# Fitting a minibinder to a YD repeat-containing protein

A glycine, the one amino acid without a side chain, sits in a helix of our target, surrounded by bulky hydrophobic and charged neighbours. The target is a YD repeat-containing protein from Bacillales, possibly a single domain of it, and a 92-residue helical minibinder is modelled across that helix and an adjacent strand.

Target sequence: MAVFVLMLKEFEDEERVVYQYGPNEDLMGRIEYDKKNGVINQLSQIDSQEFADEFFFKRAGRRLSRMIIKENQNFVDRTTIES

Starting binder: MIEEAKKFARKIIKFFKKNGGKKYAFLINNFKDFIKFDPEEPPNPKITYNVVLLRLEVAEDILKDSKSKEAKEVVKLIKKAIKLVRKLKKKQ

Computed backbone of the complex, before any changes:
Amino acid sequence: MAVFVLMLKEFEDEERVVYQYGPNEDLMGRIEYDKKNGVINQLSQIDSQEFADEFFFKRAGRRLSRMIIKENQNFVDRTTIES
Amino acid sequence: MIEEAKKFARKIIKFFKKNGGKKYAFLINNFKDFIKFDPEEPPNPKITYNVVLLRLEVAEDILKDSKSKEAKEVVKLIKKAIKLVRKLKKKQ
């Protein structure tokens, strides 16, 4: 079964970029790349008994890491991950 | 045991410093924070079990297709660390 993870850029500045991630726009957690310290953090989890945050956070983190490492820190506004 | 997982993290950092340096600086920084992780200290909002698991799983993903014997050995350490951290998370 294919499951899509939606990522929407919430904002980006000189110190960080923040993405919302989740199964749909109404049910999102928040992931952050802290540019100053060079680390990925979680700002909030998906709050749902139907959708496990860990599944979505893992995939959002992988996509964000690819933007950082392989895409020259080119943080797109919207992307989806098919699993 | 959190200390055993930190031991794996130190080995993972050593690998990335040796084999990638600047290219993998992002990962080195993420794991340095993990070495400082202590679940018994009041709160570190940046380093949770979920964040630790993410950082381990990202490292595994980057290395999983490597043909290097050293990278394959590090992936085995990463998988062991993931299992250990998941076990610790369940106990919380």

Nothing here is measured: the structures and effects on binding are a prediction model's guesses, presumably sensible ones.

At the start, F26 on binder helix 2 nestles among target Y33, I40, S65, I68 and I69. Binder N30 and R55 hydrogen-bond to the target strand, while L54 on binder helix 3 covers the glycine, target G61. Each trial makes one or two replacements in the current lead, the best binder so far.

## 1. What does V51→E do on helix 3?

Result: It is predicted to diminish binding, so the starting design remains the current lead.

The valine rests against target N41 and F57. With glutamate, the binder cannot be placed reliably, leaving no new contacts to inspect. Partly burying a charge is a plausible cost.

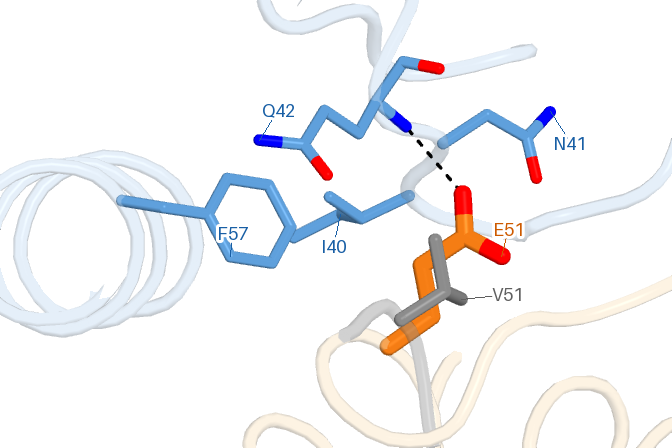
V51→E with target I40, N41, Q42 and F57, showing the old side chain in gray, the new in orange and target residues in blue. Throughout, dashed lines are the polar contacts of just the one model drawn; the text counts only contacts that most of the models share.

## 2. How do N30→Q and V51→R fare together?

Result: The pair is predicted to diminish binding sharply and is discarded.

Binder N30 touches target V39 and hydrogen-bonds to the backbone of target I40, while binder V51 meets target N41 and F57. The variant has no trustworthy bound arrangement. Both new side chains are longer and may fit poorly, but their effects cannot be separated.

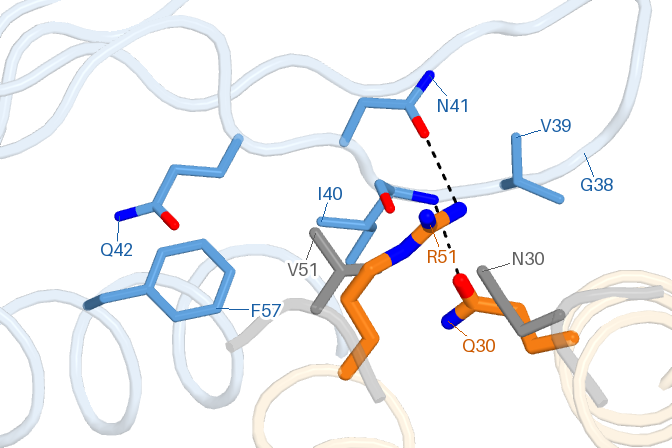
N30→Q and V51→R with target G38 through Q42 and F57.

## 3. Does I47→L matter on helix 3?

Result: Leucine is predicted to boost binding and joins the current lead.

Neither side chain touches the target consistently here. Elsewhere, binder N30 gains a hydrogen bond to the backbone of target G38, and binder V51 leaves target F57. Leucine generally suits helices better than isoleucine, so the benefit may be indirect.

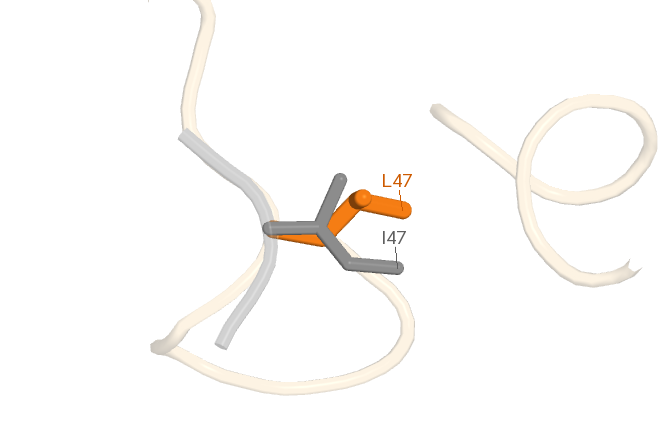
I47→L, with no target residue close enough to draw.

## 4. What happens with K46→V?

Result: This replacement is predicted to diminish binding, and lysine stays.

In the current lead, this helix 3 lysine forms a salt bridge with target E32 and leans on target N41. Valine keeps only the N41 contact. Several other contacts shift, but the missing charge pair is a likely cause.

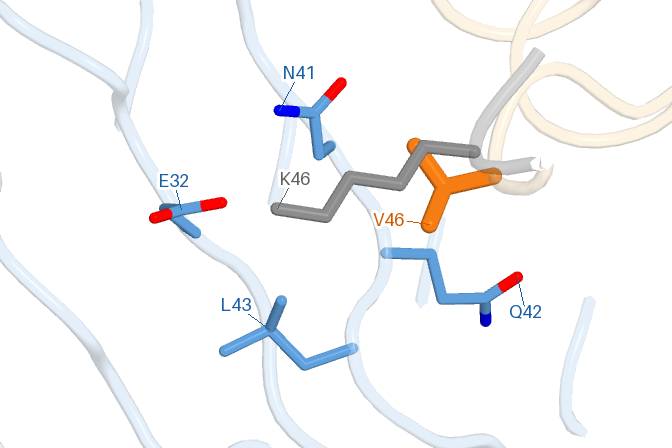
K46→V with target E32, N41, Q42 and L43.

## 5. How does the strand respond to N30→D?

Result: Aspartate is predicted to diminish binding and is not kept.

Asparagine hydrogen-bonds to the target backbone at G38 and I40 and touches V39, whereas aspartate only grazes all three. The two are similar in size, but charged aspartate cannot donate a hydrogen bond to a backbone carbonyl, which probably matters here.

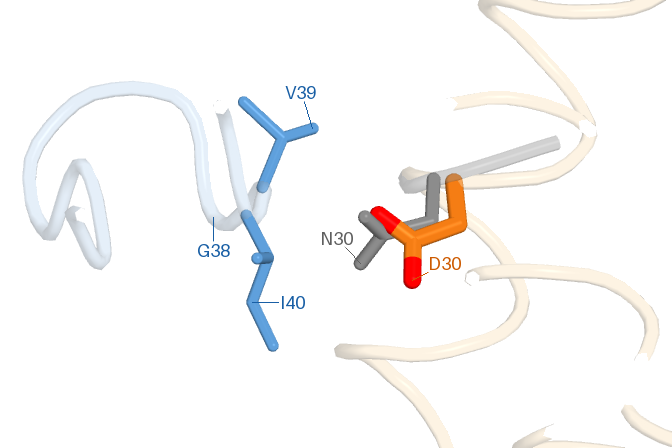
N30→D with target G38, V39 and I40.

## 6. What about F15→Y on helix 1?

Result: Predicted binding is essentially unchanged, so phenylalanine remains.

Neither ring has a lasting contact with the target, giving the added hydroxyl no obvious partner there. Binder N30 loses its hydrogen bond to target G38, apparently at little cost.

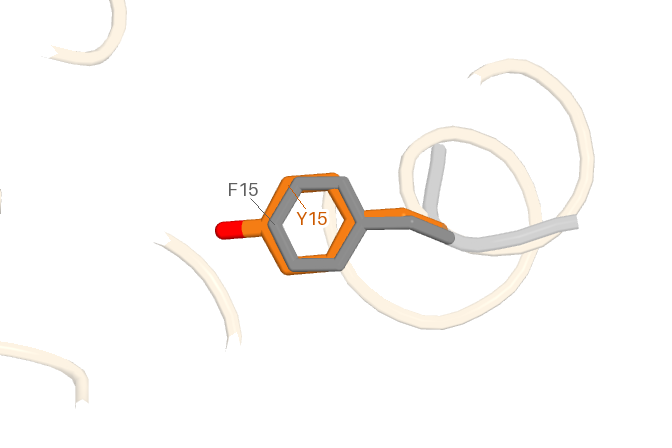
F15→Y, with no target residue near enough to show.

## 7. What comes of shortening an acid with E57→D?

Result: The shorter side chain is predicted to boost binding, and D57 joins L47 in the current lead.

Both acids reach from helix 3 to touch target K58, but aspartate also forms a salt bridge with target R62. It seems to place its charge better against this basic patch, even though binder K89 loses its bridge to target E54.

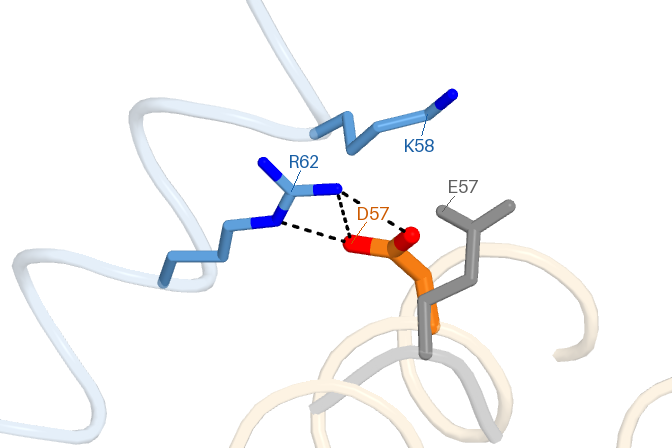
E57→D with target K58 and R62.

## 8. What does L54→P do opposite the glycine?

Result: Proline is predicted to diminish binding greatly, so leucine stays.

The leucine fits among target I40, F57, K58 and G61. With proline, no dependable complex emerges. Proline has less reach and lacks the backbone hydrogen that helices rely on, so it may both vacate this spot and distort helix 3.

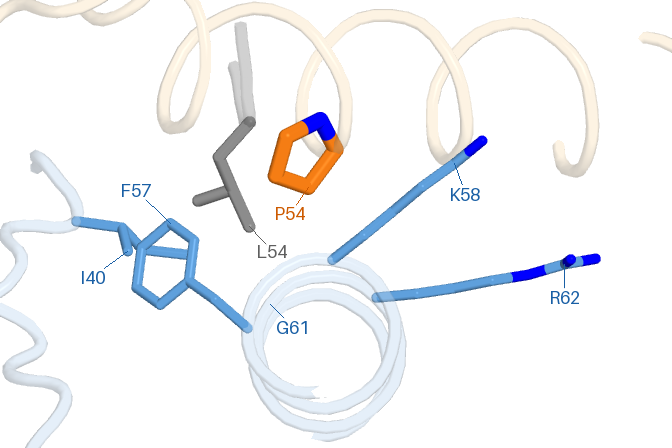
L54→P with target I40, F57, K58, G61 and R62.

## 9. How does V51→E fare in the current lead?

Result: Once again, glutamate is predicted to diminish binding and is dropped.

This time the contacts can be read. Glutamate touches target N41 and Q42, as valine does, and adds a hydrogen bond to the Q42 backbone. Binder N50 also gains contacts, but binder K46 loses target E32 and N41. That loss, or the cost of drawing a charge out of water, may outweigh the gains.

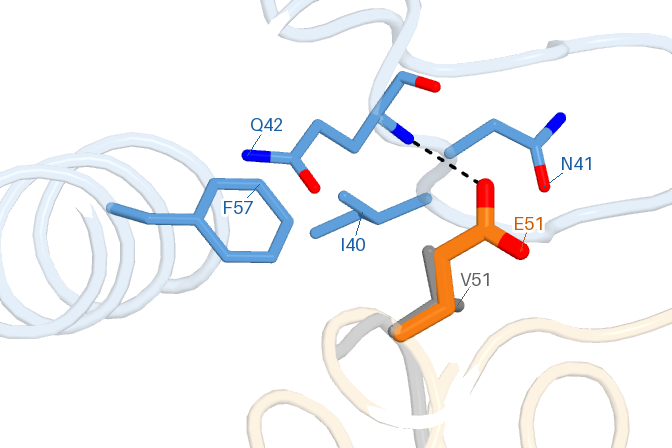
V51→E with target I40, N41, Q42 and F57.

## 10. What does an aromatic ring bring with L54→F?

Result: It is predicted to diminish binding severely, and the current lead stands.

Leucine's fit against target I40, F57, K58 and G61 gives way to an uncertain placement of the binder. Phenylalanine is also hydrophobic, so shape probably counts: the hollow over the glycine may not accommodate a rigid ring.

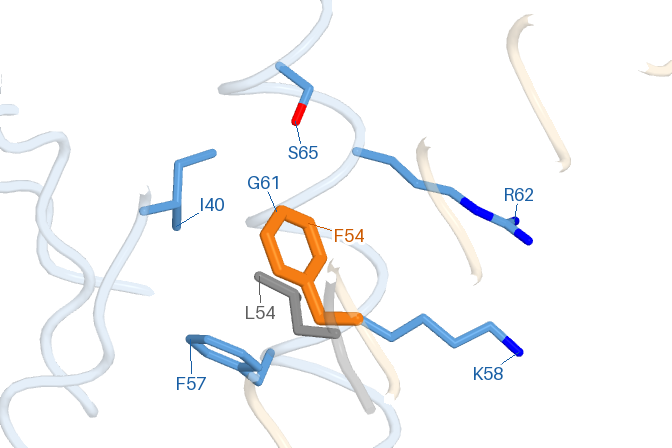
L54→F with target I40, F57, K58, G61, R62 and S65.

## 11. What follows the charge reversal R55→E?

Result: Binding is predicted to stay about level, and the replacement is not adopted.

This helix 3 arginine touches target V39 and hydrogen-bonds to target N41 and the I40 backbone. Glutamate merely brushes I40. Among other shifts, binder N29 gains a hydrogen bond to target G38 and binder N50 engages target Q42 and F57, perhaps compensating.

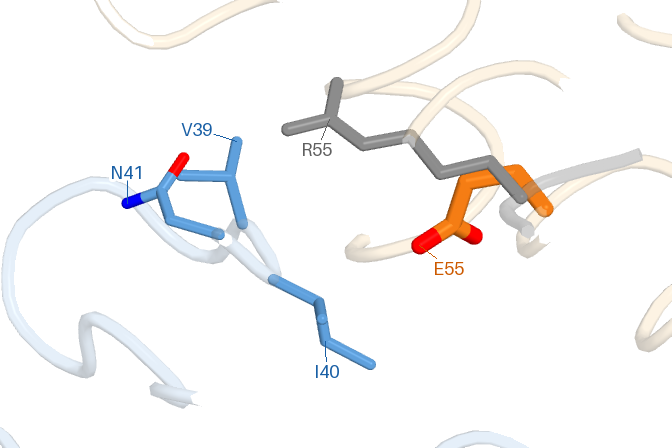
R55→E with target V39, I40 and N41.

## 12. What is the joint effect of G21→P and K46→I?

Result: Together they are predicted to diminish binding, and neither is kept.

Binder position 21 lies in a loop and has no regular target contact before or after. Isoleucine at 46 still touches target N41 but gives up the salt bridge to target E32, while binder K89 regains target E54. This resembles K46→V, though the proline could also contribute.

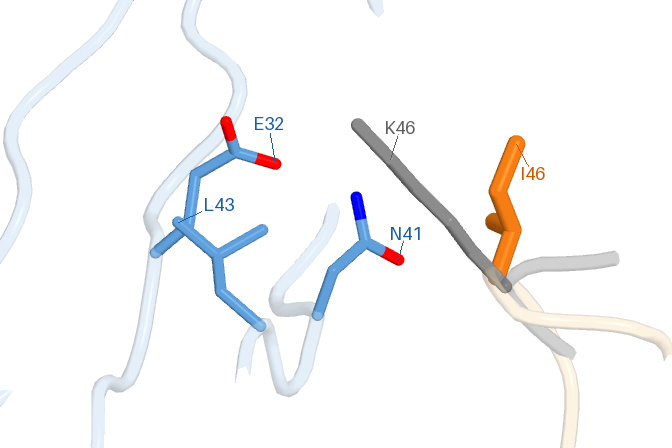
K46→I with target E32, N41 and L43.

## 13. How does the site take L54→K?

Result: Lysine is predicted to diminish binding steeply and is set aside.

Leucine's contacts with target I40, F57, K58 and G61 are replaced by no convincing arrangement. Lysine is flexible and comfortable in helices, so the likely problem is its charge in a largely nonpolar spot.

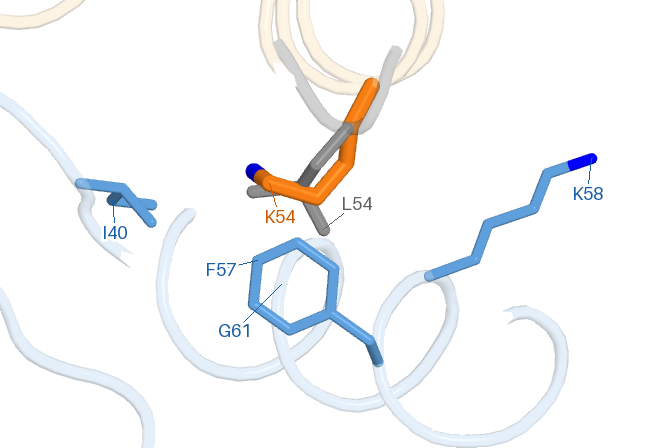
L54→K with target I40, F57, K58 and G61.

## 14. Does R86→N matter on helix 4?

Result: Predicted binding hardly moves, so arginine remains.

The arginine forms a salt bridge with target E54 but also sits near the positive target K58. Asparagine engages neither. Losing an attraction and a repulsion together may roughly cancel out.

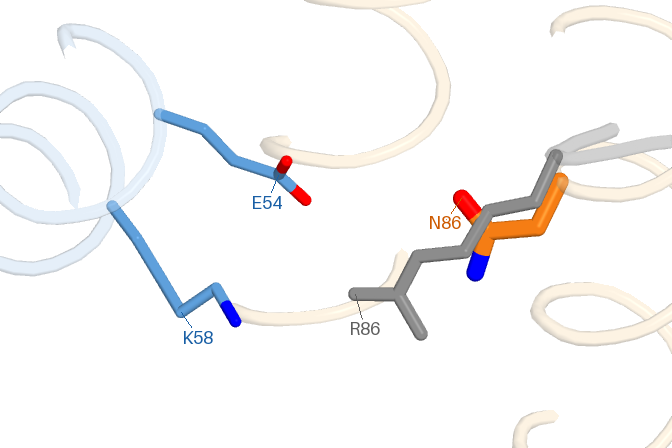
R86→N with target E54 and K58.

## 15. What does a hydroxyl do in V51→T?

Result: Threonine is predicted to leave binding much the same, and valine stays.

Valine sits against target N41 and Q42, while threonine only skims those residues and I40. Binder N50 gains a hydrogen bond to target Q42, and binder K46 approaches the like-charged target R16. Compared with glutamate, a small uncharged side chain seems easier to accommodate.

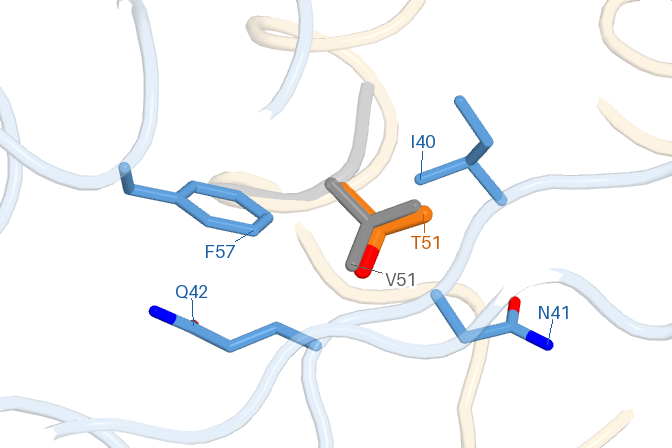
V51→T with target I40, N41, Q42 and F57.

## 16. What does K46→I do alone?

Result: By itself, it is predicted to diminish binding and is rejected.

The salt bridge to target E32 disappears, and contact with target N41 becomes faint. The loss in trial 12 therefore needs no proline to explain it. Every replacement tried at 46 removes the bridge, suggesting that lysine's charge is what counts.

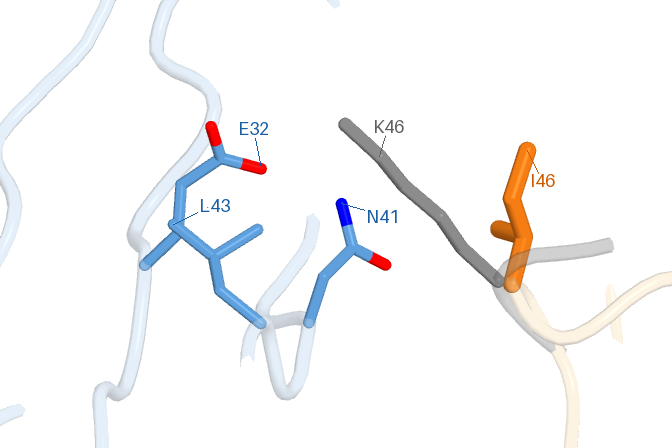
K46→I with target E32, N41 and L43.

## 17. How do Y24→A and R55→I fare together?

Result: The pair is predicted to boost binding greatly, and both enter the current lead.

On helix 2, neither tyrosine nor alanine at 24 holds a contact with the target. Isoleucine at 55 gives up arginine's contacts with target V39, I40 and N41. Elsewhere, binder D33 meets target V39, and binder N50 hydrogen-bonds to target Q42 and touches F57. Target K58 loses contact with binder L54 and D57 but also escapes the like charge of binder R86.

Removing two bulky side chains may let the helices settle differently. The contacts do not fully explain so large a gain, and neither replacement can be credited alone.

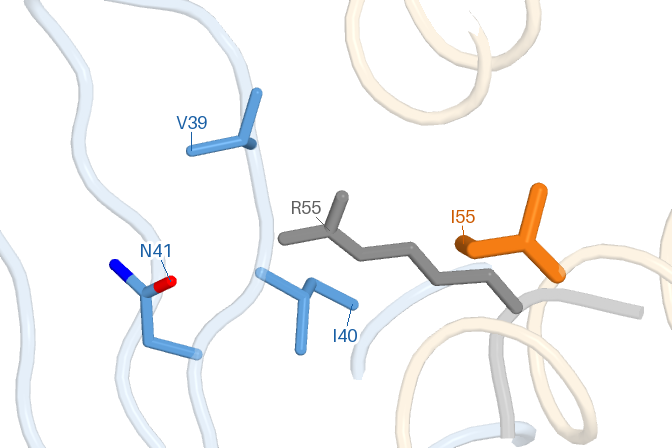
R55→I with target V39, I40 and N41.

## What this target wants from a binder

The best design comes from trial 17 and carries Y24→A, I47→L, R55→I and E57→D. It is predicted to bind far better than the start, with a confidently modelled interface.

Final binder: MIEEAKKFARKIIKFFKKNGGKKAAFLINNFKDFIKFDPEEPPNPKLTYNVVLLILDVAEDILKDSKSKEAKEVVKLIKKAIKLVRKLKKKQ

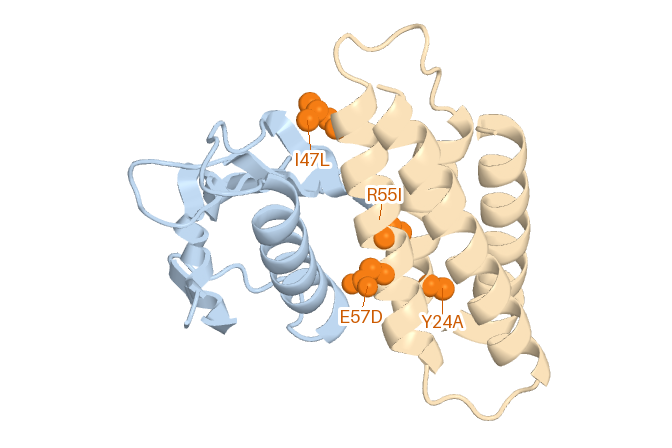
The final complex, with the target in pale blue, the binder in pale orange and side chains that differ from the start as orange spheres.

At the centre, the predictions favor leucine at binder position 54, over target G61 and beside I40 and F57. Binder F26 covers a neighbouring, largely hydrophobic patch, though no trial tests it.

Along the target strand, they favor asparagine at binder position 30 for backbone hydrogen bonds, and a small uncharged residue such as valine or threonine at 51. Binder N50, also untested, adds a hydrogen bond to target Q42.

Among charged residues, they favor aspartate at binder position 57, which joins binder D61 in pairing with target R62. Lysine is preferred at 46, although its bridge to target E32 is not among the final contacts. Leucine at 47, which ends up against target Q42 and Q45, and the binder pair A24 and I55 are favored too, possibly for how they seat the helices.

Above all, the predictions argue against proline, phenylalanine or lysine at binder position 54. They also disfavor acids at 30 and 51, the combination of Q30 and R51, and valine or isoleucine at 46.